The target is an NAD(P)-dependent dehydrogenase of the short-subunit alcohol dehydrogenase family, from Microbacteriaceae.

Target sequence: MPAHLPLHGKTALVTGVSRRRGIGFAVATKLASLGANVVIHHHRPHDLDLPWGGDDLDAVRAGVREHLTEGARFADVAADLSIATAIPEVVQAATALTGRLDILVCNHAKSGDDGSILDMTPERLDAFWDVNTRATLLLTAEFARLRAPRTDEPRRPGDRVAGNGPYPERRGTCSG

Starting minibinder sequence: RYYNLIVRLGNDEIFVLEFDDDNNTAKILDEDGNEVDPFDSDLSEEAQEFRKLLEALREAILEAFQ

Here is the predicted structure of the unmutated complex.
Amino acid sequence: MPAHLPLHGKTALVTGVSRRRGIGFAVATKLASLGANVVIHHHRPHDLDLPWGGDDLDAVRAGVREHLTEGARFADVAADLSIATAIPEVVQAATALTGRLDILVCNHAKSGDDGSILDMTPERLDAFWDVNTRATLLLTAEFARLRAPRTDEPRRPGDRVAGNGPYPERRGTCSG
Amino acid sequence: RYYNLIVRLGNDEIFVLEFDDDNNTAKILDEDGNEVDPFDSDLSEEAQEFRKLLEALREAILEAFQ
């Protein structure tokens, strides 16, 4: 039964999961239904500034748990990803659930950009990039450190410029 | 409006799930921005399984917002 599922025994971290109507929730519940152990990250104070005041976190947790398959585990982690030292702690907490972390989904975003250039300041721009871009890069780096062998593999580890392309920098209006 | 989810898999591959809220469409992009064919049979079996996972996530996003 569960051993046949594609993600059986795998552990996934999905960031920015605070609403049942969010993209992160759809991804987290799908991963759970495929057999994964799932860790979700959220930052409640940011979420409460959204137009609808966020969602009921207990309902979010229960919703993900409902999709878990037999033997799969769940945890959630609250953290402010604009704080660089929180990033290793989130990855470590996610890893602690099962002792491994196999899939990282970065779905966090700072929203509130209405597109008015006249209201943009250097401080406001820095805040958007710190959360959307820097946190993604730091999460990616921490994930890579977990997977690096103690002896370097014969291949060139990190040959690809991980996450430093246009994709981590592409802006979106994520509701998480 | 675009929402981008960055997916990192255990083989050091990075993918972007791009959701276009205005058109209710979603794409799987590689780290260079090229659209990925999730059914490329020339890939290793492991790479094909990762693409199948990405396709399943893409479909889940679309279903959630229909």

All the structures and binding effects described here are computational predictions, and none has been measured.

## Mutant 1: E13Y

Swapping E13, on the binder's second strand, for tyrosine is predicted to improve binding. The glutamate has no consistent partner on the target, whereas the tyrosine rests against the target's D159. Replacing a negative charge with a neutral ring plausibly suits a spot near an aspartate.

The binder also repositions, and its N11 gains a hydrogen bond to the target's R147, so the benefit may not all come from the ring's own contact. E13Y becomes the baseline.

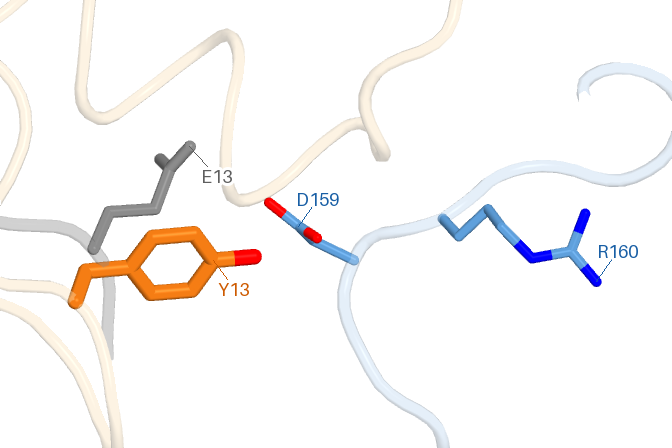
E13Y with the target's D159 and R160, showing the old side chain in gray, the new one in orange and target residues in blue. The close-ups each come from a single predicted structure, whose polar contacts are dashed; the description keeps to bonds found in a majority of the models.

## Mutant 2: N11Q

With N11Q, in the loop following the binder's first strand, predicted binding is reduced. Glutamine carries the same amide as asparagine on an arm one carbon longer. It lies against the target's R147 and P149 but loses the hydrogen bond to R147, which suggests that the extra reach puts the amide out of place. N11 stays.

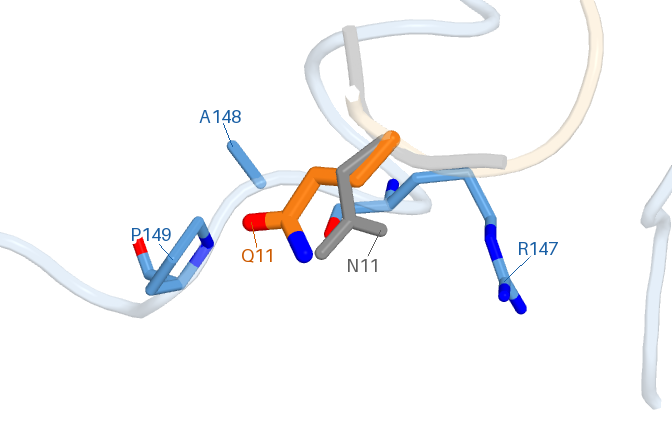
N11Q beside the target's R147, A148 and P149.

## Mutant 3: L9Q

L9Q, on the binder's first strand, ranks far lower than the baseline. Both side chains touch the target's I103, but leucine offers it a hydrocarbon surface, while glutamine brings a polar amide that isoleucine's side chain cannot hydrogen-bond with.

That mismatch probably unsettles the neighborhood. The binder moves, its R8 loses touch with the side chain of the target's L104, and the hydrogen bond from its N11 to R147 disappears. The baseline keeps L9.

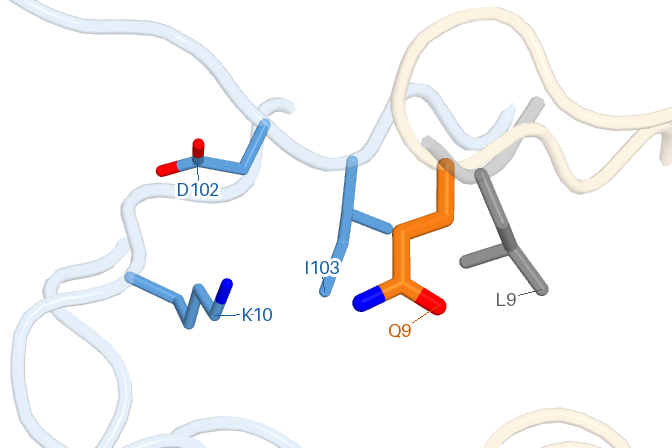
L9Q with the target's K10, D102 and I103.

## Mutant 4: A60S

Adding a hydroxyl to the binder's helix through A60S is computed to be strongly unfavorable. Alanine sits against the target's K30. Serine keeps that contact and adds a hydrogen bond to the backbone of the target's A26, as the binder settles in a different position.

The contacts alone do not explain so large a penalty. One possibility is that shedding water from a hydroxyl between two helices costs more than the new bond repays; serine also favors helices less than alanine does. The swap is dropped.

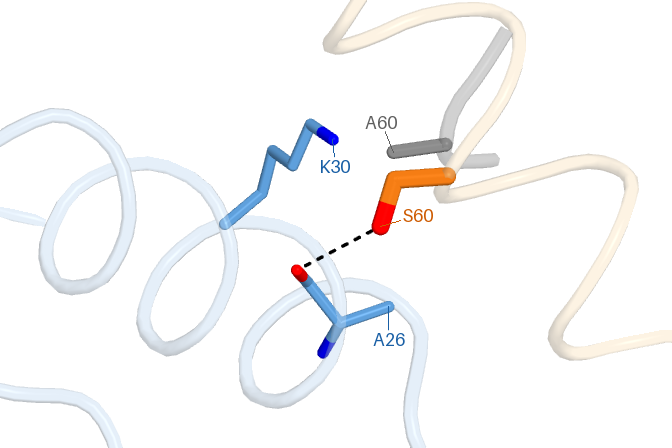
A60S next to the target's A26 and K30.

## Mutant 5: R8N

R8N, on the binder's first strand, ranks higher than the baseline. Arginine forms a backbone-to-backbone hydrogen bond with the target's L104 and stretches its side chain across L104, T140 and F143. Asparagine preserves the backbone bond but, of those side chains, touches only F143.

As the binder adjusts, its I6 loses contact with the target's T136, and its N11 loses the bond to R147. The gain therefore comes with a sparser interface, perhaps because a long, charged side chain is costly to hold against this largely nonpolar patch. The baseline now carries both E13Y and R8N.

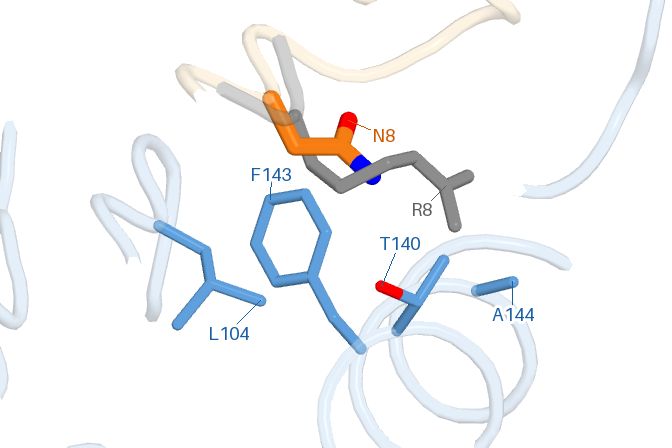
R8N among the target's L104, T140, F143 and A144.

## Mutant 6: L9F

Phenylalanine in place of the binder's L9 is predicted to impair binding. The ring still meets the target's I103, and the binder shifts enough for its N8 to lean on the target's L104. Since this swap stays hydrophobic, shape is the likelier problem: a broad, flat ring may fit against I103 less well than a branched leucine. L9 is retained.

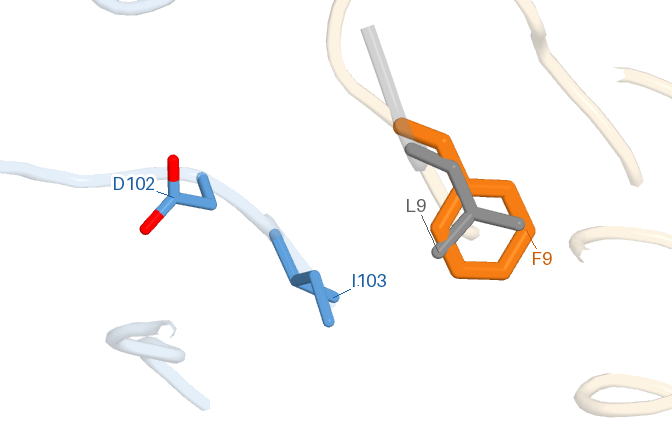
L9F alongside the target's D102 and I103.

## Mutant 7: Y3H

Y3H, early in the binder's first strand, leaves predicted binding essentially unchanged. Histidine touches the target's I23 just as tyrosine does, despite some movement of the binder. A smaller, more polar ring seems adequate here, but it offers no clear advantage, so Y3 stays.

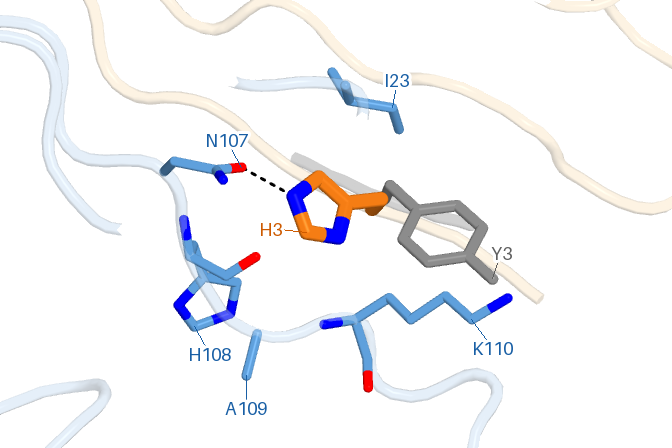
Y3H with the target's I23 and the stretch from N107 to K110.

## Mutant 8: L5Y

The L5Y mutant ranks lower. From the binder's first strand, leucine reaches the target's I23 and V27 on a helix, V105 on a strand and N107 just beyond it. Tyrosine keeps the other contacts but loses V27, and the binder is displaced. The likely reading is that leucine fits a mostly hydrophobic recess between helix and strand, where a longer, rigid ring sits awkwardly. The baseline keeps L5.

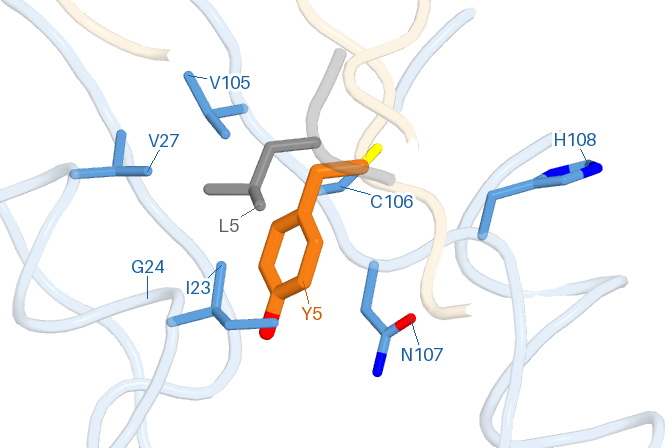
L5Y surrounded by the target's I23, V27, V105 and N107.

## Mutant 9: F19Y

On the binder's second strand, F19Y is predicted to be harmless, ranking about level with the baseline. Either ring lies against the target's I23. The binder's placement changes, but the added hydroxyl finds no hydrogen-bond partner on the target, which may be why it brings no gain. F19 remains.

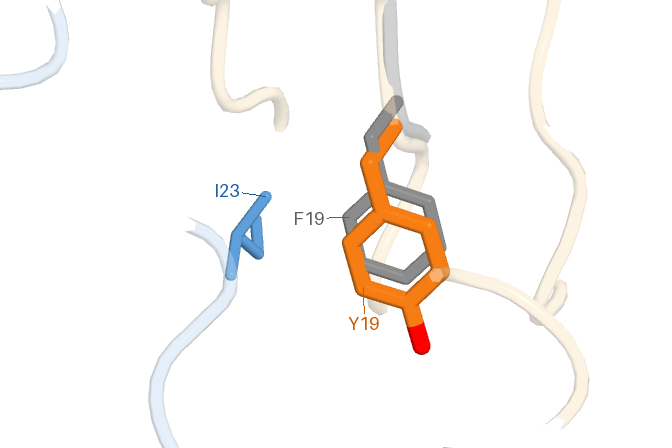
F19Y beside the target's I23.

## Mutant 10: A64Q

A64Q, near the end of the binder's helix, is computed to be neutral. Alanine only grazes the target's A26. With the binder repositioned, glutamine makes fuller contact there and forms a hydrogen bond to the backbone of the target's R20. The cost of immobilizing a flexible side chain and taking its amide out of water may cancel those gains. The swap is not carried forward.

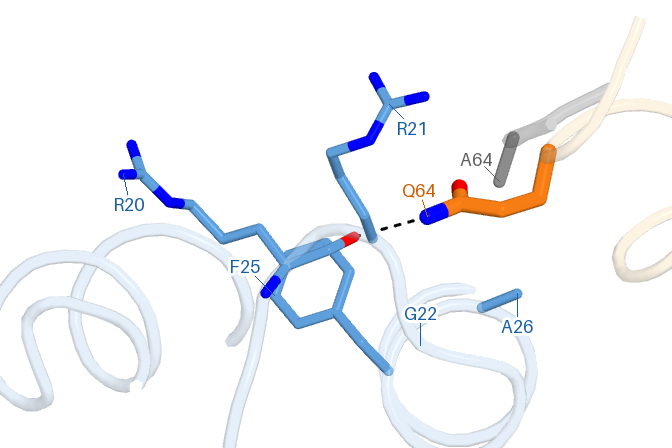
A64Q near the target's R20, R21, G22, F25 and A26.

## Mutant 11: Y3F

Removing the hydroxyl from the binder's Y3 with Y3F makes little difference to predicted binding. The binder moves, yet phenylalanine maintains the contact with the target's I23. Together with Y3H, this suggests that any of these rings can cover I23 and that the hydroxyl contributes little. The baseline keeps its tyrosine.

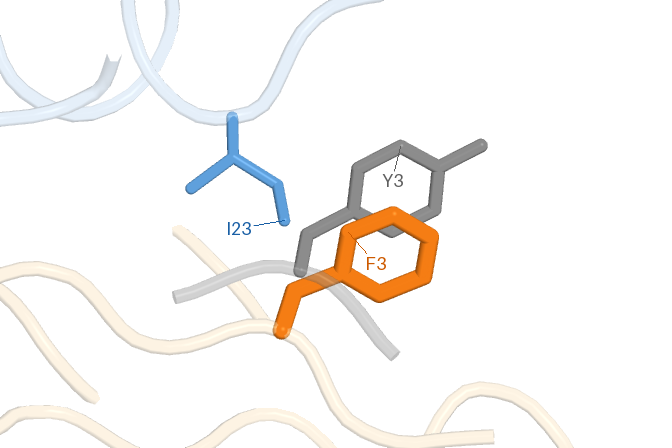
Y3F next to the target's I23.

## Mutant 12: L9Y

L9Y is predicted to be harmful. Tyrosine contacts the target's I103, as leucine does, and the binder's altered position adds contacts elsewhere. Its I6 meets the target's T136, its N8 meets L104, and its G10 forms a backbone hydrogen bond with D102.

These additions do not rescue the mutant. With glutamine, phenylalanine and tyrosine all ranking below leucine, the position appears to need both nonpolar character and a compact shape. L9 stays.

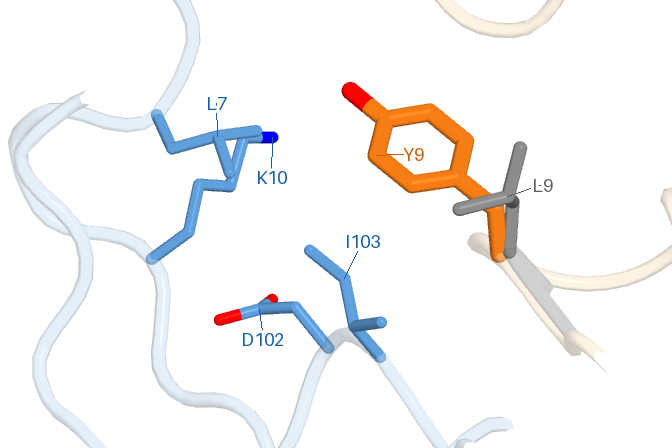
L9Y with the target's L7, K10, D102 and I103.

## Mutant 13: D12H

Predicted binding is reduced by D12H, in the loop between the binder's first and second strands. Aspartate makes no lasting contact with the target, while histidine leans on the target's R147. The binder shifts as well, bringing its I6 against the target's T136 and its N8 against L104.

Nothing in these contacts accounts for the decline. Aspartate may help shape the turn, or its charge may complement nearby target arginines from a distance. D12 is kept.

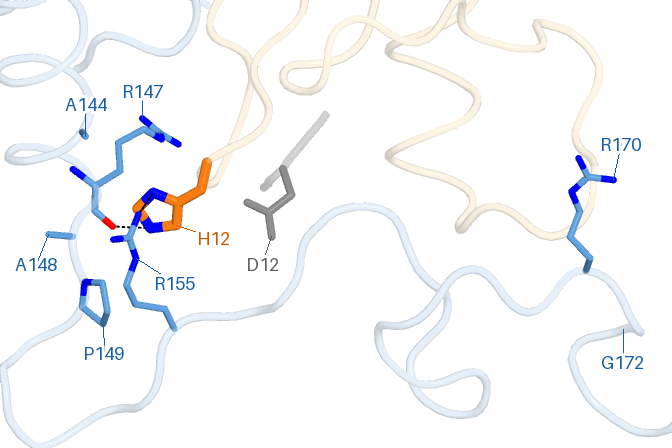
D12H with the target's R147, P149, R155 and R170.

## Mutant 14: N8F

Putting phenylalanine at the binder's position 8, N8F, is computed to be unfavorable. The backbone bond to the target's L104 persists, and where asparagine's side chain touches just F143, the ring also reaches L104, C106 and T140. The binder moves, and its N11 comes to rest against the target's R147.

Arginine and phenylalanine both cover more of this patch than asparagine, and both rank below it. Charge alone cannot explain that pattern, so bulk may be the shared drawback, perhaps by straining the pairing of the strands. N8 remains.

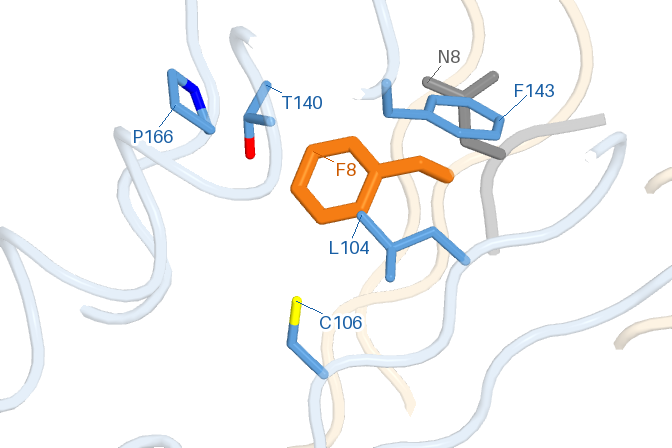
N8F among the target's L104, C106, T140, F143 and P166.

## Mutant 15: F19V

Shrinking the binder's F19 with F19V leaves predicted binding about the same. Valine still reaches the target's I23, although the binder shifts and its F65 loses contact with the target's G22 and I23. Position 19 apparently does not require a ring, and those F65 contacts may be dispensable in this setting. The baseline is unchanged.

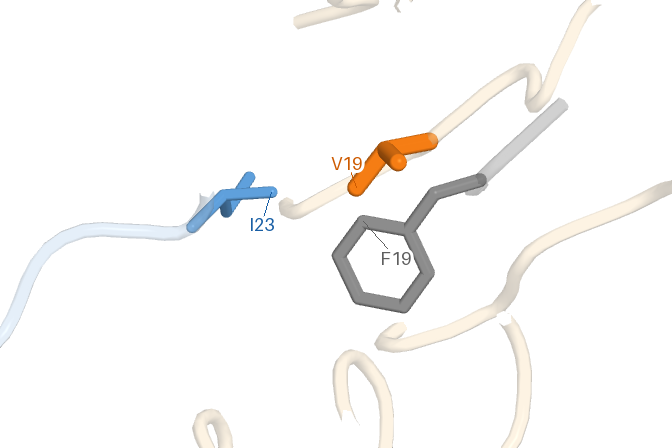
F19V beside the target's I23.

## The best design

The best design combines E13Y and R8N. It ranks far higher than the starting sequence, and its interface is predicted with confidence. Y13 is not among its steady contacts, however, so the D159 contact that first accompanied that swap may not explain its value.

Final sequence: RYYNLIVNLGNDYIFVLEFDDDNNTAKILDEDGNEVDPFDSDLSEEAQEFRKLLEALREAILEAFQ

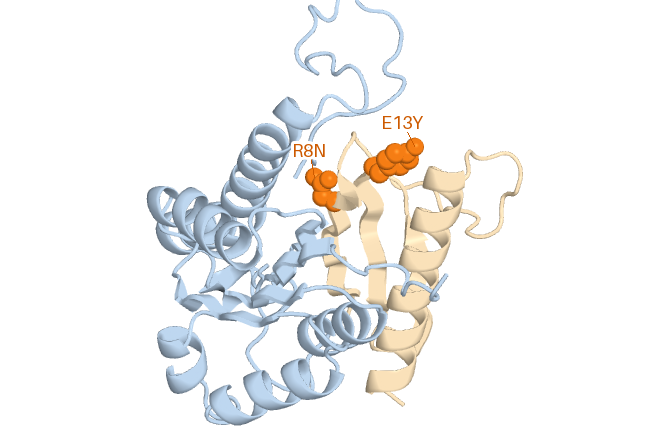
The whole final complex, with the target in pale blue, the binder in pale orange and the side chains that differ from the start as orange spheres.

## What this target wants

The predictions favor a binder that pairs a strand with the target's own, using backbone hydrogen bonds from binder I6 to target C106 and from binder N8 to target L104. Along that strand, the binder's L5, V7 and L9 supply aliphatic side chains to the target's I23, V27, V105 and I103. Leucine is preferred over every alternative tried at positions 5 and 9, and a small, neutral asparagine does best at position 8.

The binder's helix provides the other main surface. Its L53 meets the target's L7, while L57, A60 and I61 cover the target helix bearing I23, V27, K30 and L31, with F65 by G22 and I23. Position 60 favors alanine over serine.

At the edges, the predictions prefer tyrosine to glutamate at binder position 13, and favor keeping N11 and D12. Positions 3, 19 and 64 tolerate the alternatives tried without clear benefit.

Above all, the predictions warn against polar replacements for the binder's L9 and A60, followed by aromatic rings at positions 5, 8 and 9. Extra contacts or hydrogen bonds are a poor guide by themselves, since several mutants gain them and still rank lower.